# Designing a minibinder for a Chitinophagaceae MarR-type protein

The target is an HTH marR-type domain-containing protein from Chitinophagaceae.

Target sequence: MTDTDPTEATRRFVHALLELRDYLRQFMQKKFRAHNIDLTYEMHQIMASLWKKDGVNQQDLANLTLKDKASMTYLIDNLTKRELVFRKEDPRDRRNKLVYLTPKGKRLGHKVEPWVNELFEIVATGFKPADMEHYTRIVEEMRDNIRRE

Starting binder sequence: MYELLFKLADKIENKKHREVAKATLKAYKKMYGDVEISEEKAKFMIDHMKSGFSADIDELLKKYGLDKNDPQVISFIMIALDKVEDYELLNN

Modelled complex:
């Protein structure tokens, strides 16, 4: 155990989270390549949000996936090119475009889901569900600390 | 090709740009290390890294005749954005 100031301990924790993100990306991208799925991890993050609920405007989707507007536009364009999504005018505000899954995009979800489940099982190795719930609460408290600022 | 790209990244004078370039190449190699990098993609990567990942992406892709829809191009761009943000968060 290293005796360091609280700021340094927090920096190490944040760095560990960023490394975990990198390994999650690596796992999913390797699955996509191994199975000839024409998708990047970043496009998959958008698809994962849409598989829960489509018909979402691009700004809300950017917020949900924590991506900036330019990145979101780039990724949605790539998903559109692959015929996985399409944009439709929001009937309540014609300046907004809603993003919907195509039938092909919906079918892709069933194909990808087992790999996401496999990843989460690997991540959870050695932890009980109660442990994961506890870790979730801790991280949500840290997020809420930021929100109050 | 990776050896050349890492060597060129090490020569970047700006510390932030150098460290971000090296981190980006490391992460990209973990995903695509078994895939050959074309000369055009290598040139794109070099120019983008040297600019500190601030260059106009559309102009760079057009310059080297690269497809903005290519998953390797998308992955490199998106990893670089993450590594720029990581550096700023962890070092500022």
């Amino acid at each position: 155990m290293t005796d360091t100031d609280p700021t340094e301990a927090t920096r190490r924790f944040v760095h560990a989270l960023l490394e975990l993100r990198d390994y999650l990306r690596q796992f999913m991208q390797k699955k996509f390549r191994a199975h000839n799925i024409d998708l990047t991890y970043e496009m998959h993050q958008i698809m994962a949000s849409l598989w829960k609920k489509d018909g979402v405007n691009q700004q809300d989707l950017a917020n949900l996936t924590l991506k900036d507007k330019a990145s979101m536009t780039y990724l949605i364009d790539n998903l559109t090119k692959r015929e996985l999504v399409f944009r439709k005018e929001d009937p309540r505000d014609r300046r907004n475009k809603l993003v919907y899954l195509t039938p092909k995009g919906k079918r892709l979800g069933h194909k990808v889901e087992p790999w996401v489940n496999e990843l989460f099982e690997i991540v959870a190795t050695g932890f009980k569900p109660a442990d994961m719930e506890h870790y979730t609460r801790i991280v949500e408290e840290m997020r809420d600390n930021i929100r109050r600022e | 090709m990776y050896e050349l790209l890492f060597k060129l990244a090490d020569k970047i004078e700006n510390k932030k740009h150098r460290e971000v370039a090296k981190a980006t190449l490391k992460a990209y190699k973990k995903m695509y290390g078994d895939v050959e990098i074309s000369e055009e993609k290598a040139k794109f990567m070099i120019d983008h890294m040297k600019s500190g990942f601030s260059a106009d992406i559309d102009e760079l892709l057009k310059k080297y005749g690269l497809d903005k829809n290519d998953p390797q191009v998308i992955s490199f761009i998106m990893i670089a954005l993450d590594k720029v943000e990581d550096y700023e968060l962890l070092n500022n």

All structures and binding effects described here are computed predictions, and none has been measured.

## The loop before helix 5 and the binder's C-terminal end

The starting binder is the incumbent, the best design so far. How does a candidate with the loop replacement N69D compare?

Result: Predicted affinity is about the same, so the incumbent stays. Binder N69 packs against target N78 and K81 and makes a backbone hydrogen bond to target R82. Aspartate keeps that bond and adds a salt bridge to target K81, but loses touch with target N78. The gain and loss may cancel.

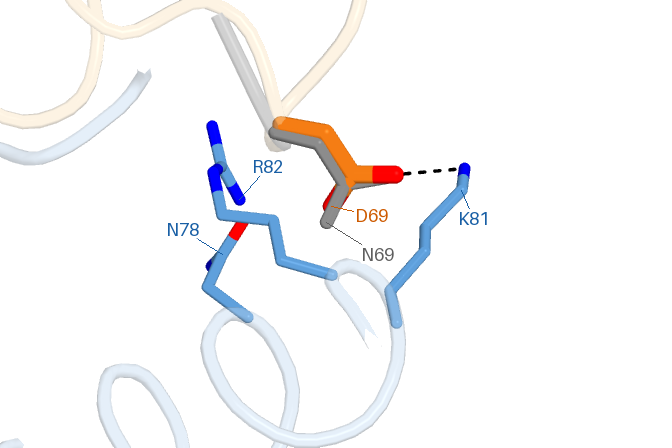
Binder N69D beside target N78, K81 and R82, with the old side chain in gray, the new one in orange and target residues in blue. Throughout, dashed lines are the polar contacts of just the one model drawn; some don't hold up in repeat predictions, and the text doesn't count them.

What does L90F do at the end of binder helix 5?

Result: Predicted affinity decreases. Binder L90 rests on target V14, H15 and L18, and its backbone hydrogen-bonds to target R11. Phenylalanine preserves all of this and also packs against R11, so the contacts alone do not explain the decrease. A flat, rigid ring may suit this patch less well than leucine does.

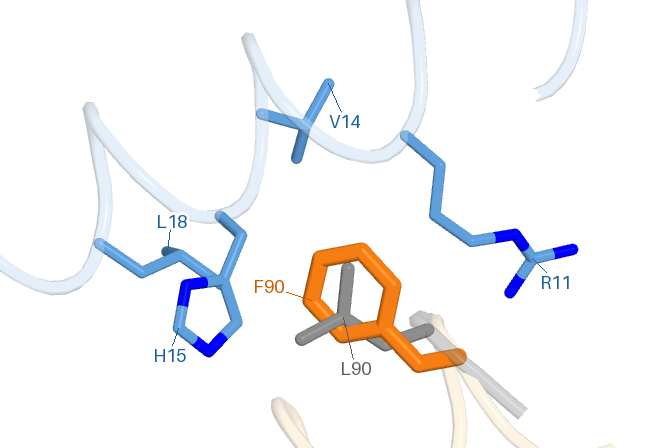
Binder L90F with target R11, V14, H15 and L18.

## Along helix 5

How does a candidate with M78D, in binder helix 5, fare?

Result: There is a large decrease in predicted affinity. Binder M78 lies against target E42, S71, Y74 and L75, whereas the aspartate candidate has no reliably modelled binding mode. A short, charged side chain probably cannot reproduce methionine's nonpolar packing, and it may also be repelled by target E42.

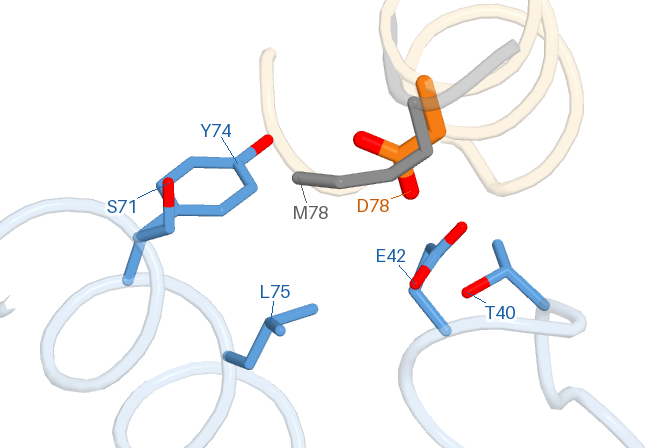
Binder M78D with target T40, E42, S71, Y74 and L75.

One helical turn further along, what follows from the binder replacement D82L?

Result: Predicted affinity decreases sharply. Binder D82 packs on target R21 and forms salt bridges with both R21 and R25, although it also sits near the like-charged target E42. With leucine, the complex cannot be modelled with confidence. Pairing with the arginines apparently matters more than escaping the nearby glutamate.

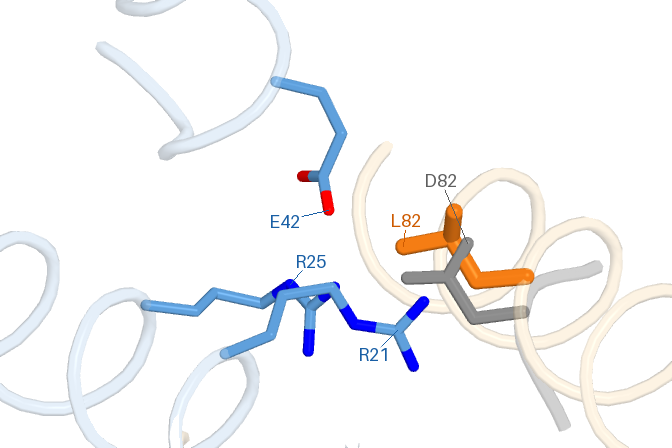
Binder D82L with target R21, R25 and E42.

What happens next door in the binder with L81F?

Result: The candidate's predicted affinity decreases. Binder L81 only grazes target S71, and phenylalanine does the same. The ring adds bulk without finding a new partner, though the contacts give no clear reason why it should do worse.

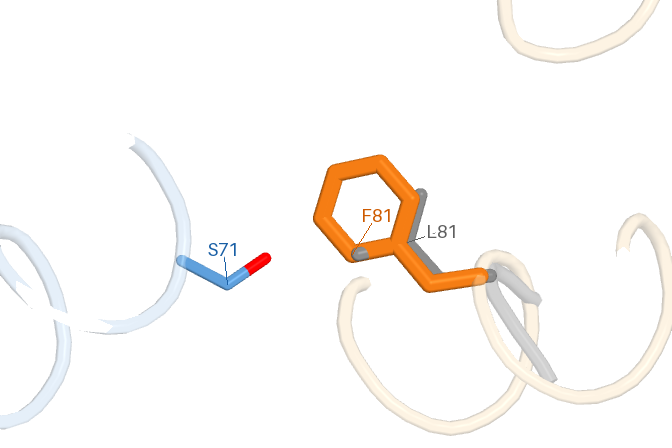
Binder L81F with target S71.

How does the binder respond to M78S?

Result: A steep decrease in predicted affinity follows, and no dependable arrangement of the two proteins emerges. Serine is uncharged, so repulsion cannot be the whole story at this position. Like aspartate, it is probably too short and polar to replace methionine against target Y74 and L75.

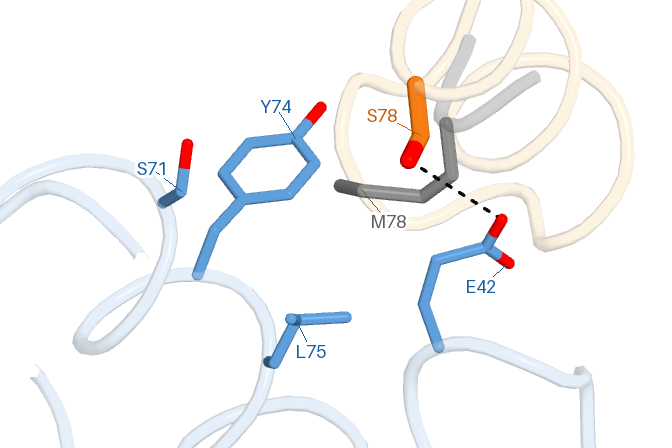
Binder M78S with target E42, S71, Y74 and L75.

And what of M78V at the same binder position?

Result: Predicted affinity again decreases greatly, leaving the binder's placement uncertain. Valine is nonpolar, but it is shorter than methionine and branches close to the backbone. Hydrophobic character alone therefore seems insufficient for the site formed by target E42, S71, Y74 and L75.

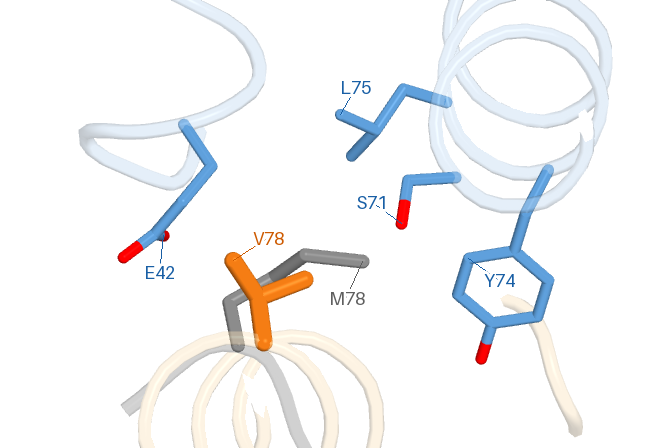
Binder M78V with target E42, S71, Y74 and L75.

What is the effect of I74F, early in binder helix 5?

Result: This replacement brings a large decrease in predicted affinity. Binder I74 nestles among target T40, M43, Y74 and N78, while the phenylalanine candidate yields no trustworthy complex. The likely explanation is a snug site that accepts a branched aliphatic side chain but has little room for a ring.

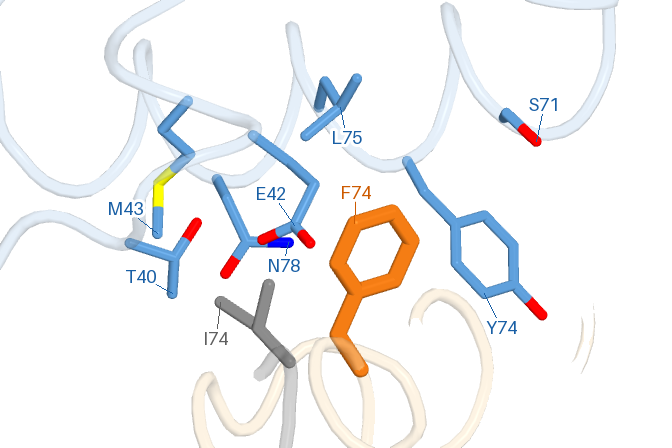
Binder I74F with target T40, E42, M43, S71, Y74, L75 and N78.

Later in the same helix, how does D86N compare with the incumbent?

Result: Predicted affinity decreases. Binder D86 packs on target L18 and forms a salt bridge with target R21, while lying near the like-charged target D22. Asparagine keeps the packing but gives up both charge interactions. Its neighbors shift too: binder D82 stops packing on R21 and sits near target D22 instead of E42, and binder K83 sits near target R25 instead of R21. Since the two side chains are similar in shape, the lost charge is the probable cause.

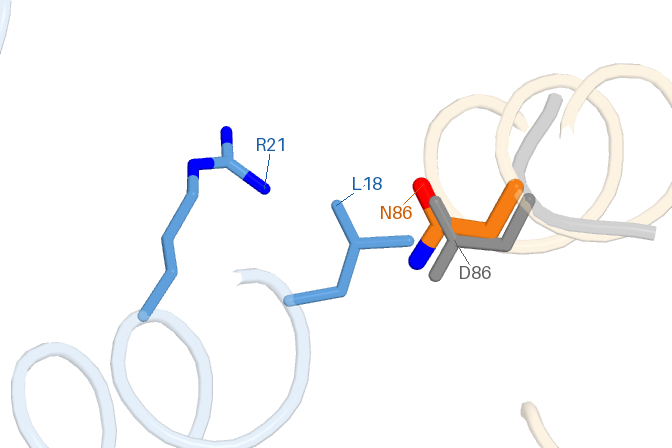
Binder D86N with target L18 and R21.

## Helix 2, its adjoining loop and the facing part of helix 5

What does Y32R do in the loop after binder helix 2?

Result: Predicted affinity decreases by a wide margin. Binder Y32 hydrogen-bonds to target Q29 and packs against Q29 and R33. With arginine there, the model settles on no convincing complex. Removing the aromatic surface and bringing a positive charge toward target R33 could both contribute.

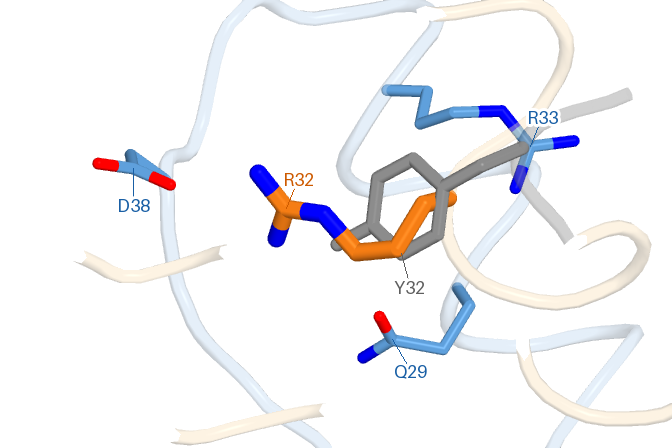
Binder Y32R with target Q29, R33 and D38.

Back in binder helix 5, how does a candidate carrying M78I fare?

Result: The decrease in predicted affinity is large, and the bound arrangement is unresolved. Isoleucine is nonpolar and close to methionine in volume, yet it fares much like aspartate, serine and valine. None of them has methionine's long, flexible, unbranched chain, which suggests that reach and shape govern the fit against target S71, Y74 and L75.

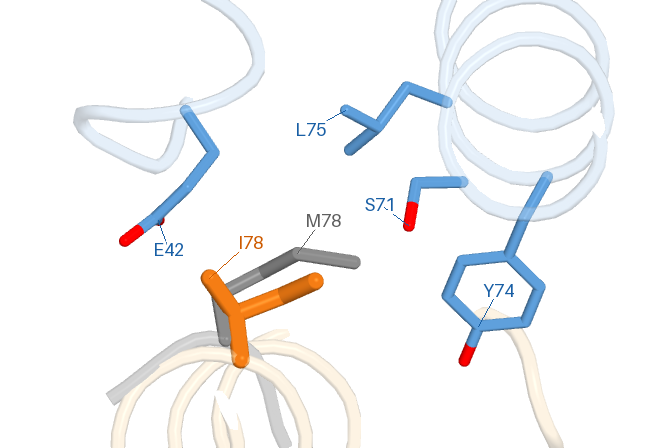
Binder M78I with target E42, S71, Y74 and L75.

What comes of K30R in binder helix 2?

Result: Predicted affinity is essentially unchanged, and the replacement is not kept. Binder K30 packs on target Q26. Arginine retains that contact, adding a hydrogen bond to Q26 and a salt bridge with target D22. Such polar contacts must compete with water, which may be why they bring no net benefit.

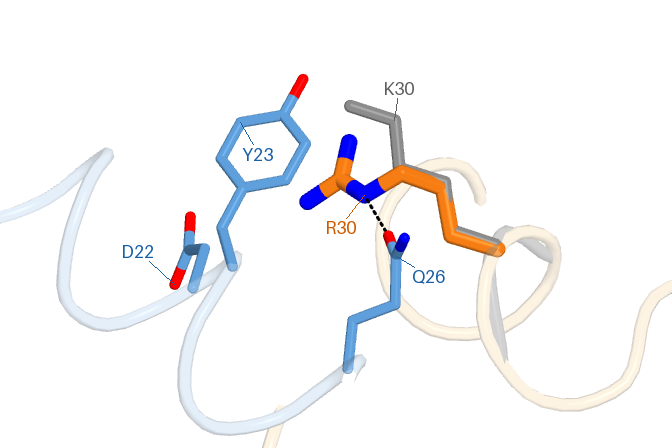
Binder K30R with target D22, Y23 and Q26.

How does S75Y, in binder helix 5, affect the interaction?

Result: It decreases predicted affinity severely. Binder S75 makes only glancing contact with target Q29 and T40, and the tyrosine candidate cannot be placed on the target with any certainty. Serine may be useful mainly for being small, leaving the two surfaces free to approach each other.

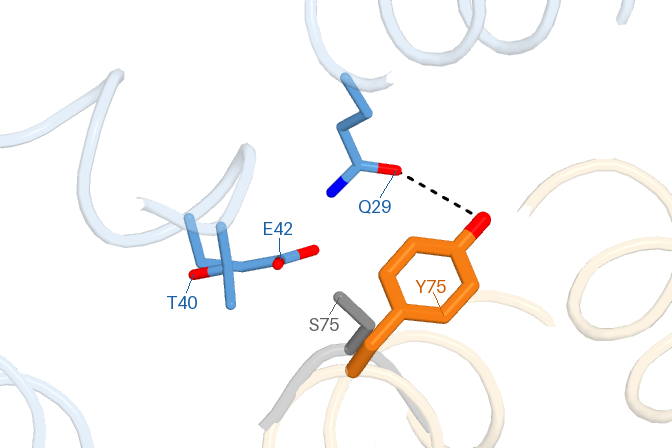
Binder S75Y with target Q29, T40 and E42.

What about S75H at that same binder position?

Result: Here too, predicted affinity decreases sharply and no reliable complex forms in the model. Histidine is smaller than tyrosine but still much bulkier than serine. Both outcomes fit a narrow gap beside target Q29 and T40, showing how a residue with little contact can still be hard to replace.

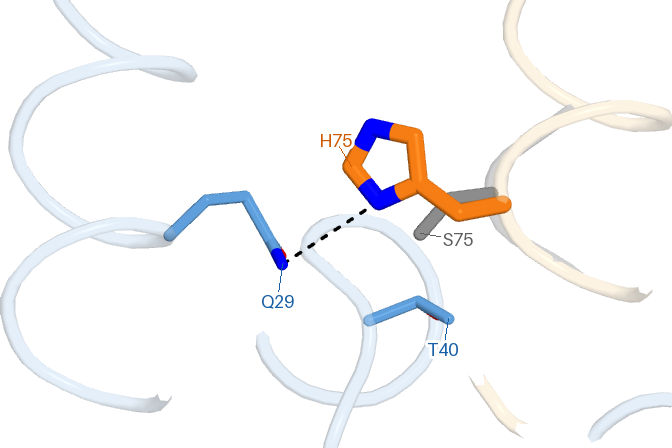
Binder S75H with target Q29 and T40.

## Helix 5 and the loops around it

How does the binder replacement L81K, midway along helix 5, compare?

Result: Predicted affinity increases, and this candidate becomes the incumbent. Where leucine merely brushes target S71, the binder's new lysine reaches target D68 and forms a salt bridge. Phenylalanine finds no such partner, so the gain plausibly comes from a flexible, positive side chain meeting a previously unused negative charge.

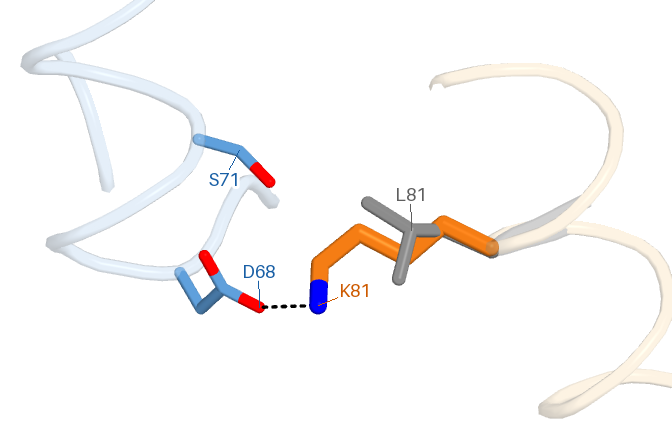
Binder L81K with target D68 and S71.

With L81K carried forward, what does P71T do near the start of binder helix 5?

Result: Predicted affinity holds roughly steady, so proline stays. Binder P71 only skims target D38, T40 and R82. Threonine hydrogen-bonds to D38 and R82 and packs on T40, yet the candidate is no better overall. The cost of taking polar groups out of water, or of losing proline's rigidity, may offset the new contacts.

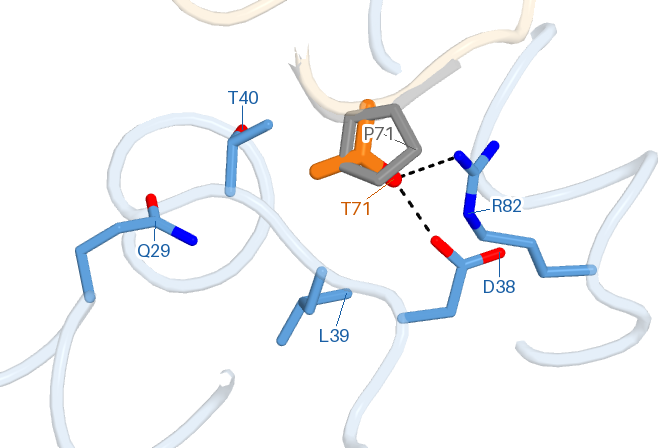
Binder P71T with target Q29, D38, L39, T40 and R82.

On the same incumbent, what is the effect of D86L in helix 5?

Result: Predicted affinity decreases. Leucine still packs on target L18, but the salt bridge to target R21 is gone. Binder D82 also loses its packing on R21 and its salt bridge with target R25, and sits near target D22 instead of E42. Polar asparagine and nonpolar leucine both fall short here, which points to the negative charge as the useful feature.

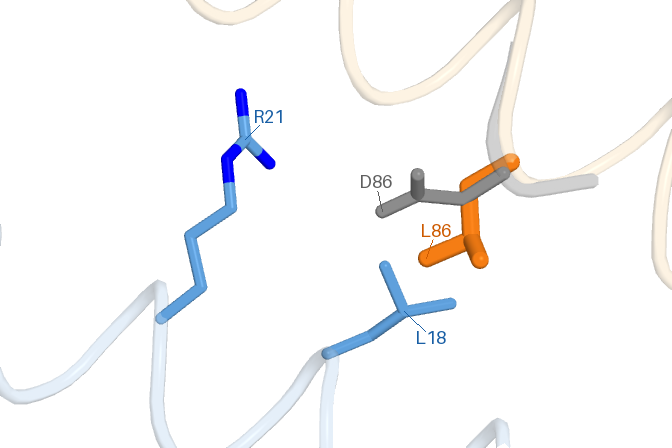
Binder D86L with target L18 and R21.

How does a candidate adding G33E, in the loop after binder helix 2, fare?

Result: Predicted affinity increases, making this the new incumbent. Neither glycine nor glutamate keeps a steady contact with the target, so the contacts do not explain the gain. A less flexible loop or longer-range attraction to positive target residues is possible, but neither is established.

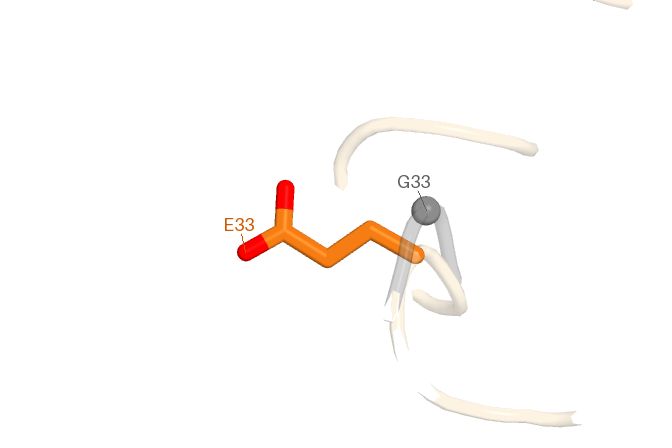
Binder G33E, with no target residue close enough to be drawn.

## The resulting design

The best design overall carries L81K and G33E. Its predicted affinity is higher than the starting binder's, and its interface is modelled with confidence.

Final binder sequence: MYELLFKLADKIENKKHREVAKATLKAYKKMYEDVEISEEKAKFMIDHMKSGFSADIDELLKKYGLDKNDPQVISFIMIAKDKVEDYELLNN

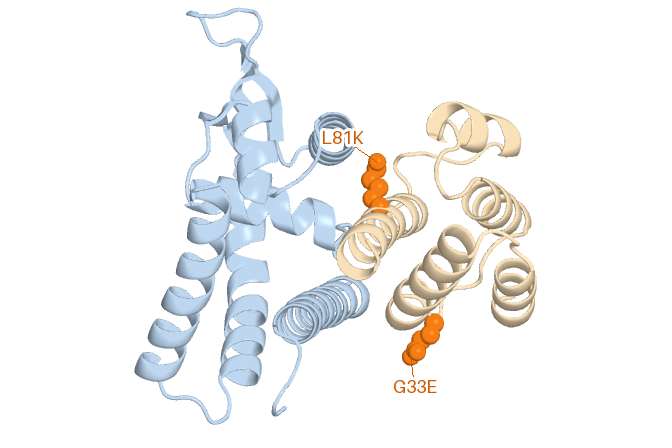
The whole final complex, with the target in pale blue, the binder in pale orange and the side chains that differ from the start as orange spheres.

## What the predictions favor for this target

The predictions favor an interface carried by binder helix 5, with closely fitted nonpolar side chains. Binder position 74 suits isoleucine against target T40, Y74 and N78, and position 78 suits long, flexible methionine against target E42, S71, Y74 and L75. Between them, binder position 75 appears to need a small residue such as serine. At the helix's end, binder L90 is preferred to phenylalanine on target V14, H15 and L18.

Matching charges complete the helix. The models favor aspartates at binder positions 82 and 86, facing target R21 and R25, and lysine at binder position 81, reaching target D68. Outside the helix, they favor binder Y32 against target Q29 and R33, and glutamate at binder position 33 for reasons that remain unclear.

The changes to avoid, on these predictions, are rings at binder positions 74, 75, 81 and 90, short or branched substitutes for M78, neutral residues in place of D82 or D86, and arginine in place of Y32. Extra polar contacts at binder positions 30, 69 and 71 are tolerated but bring no clear increase in predicted affinity.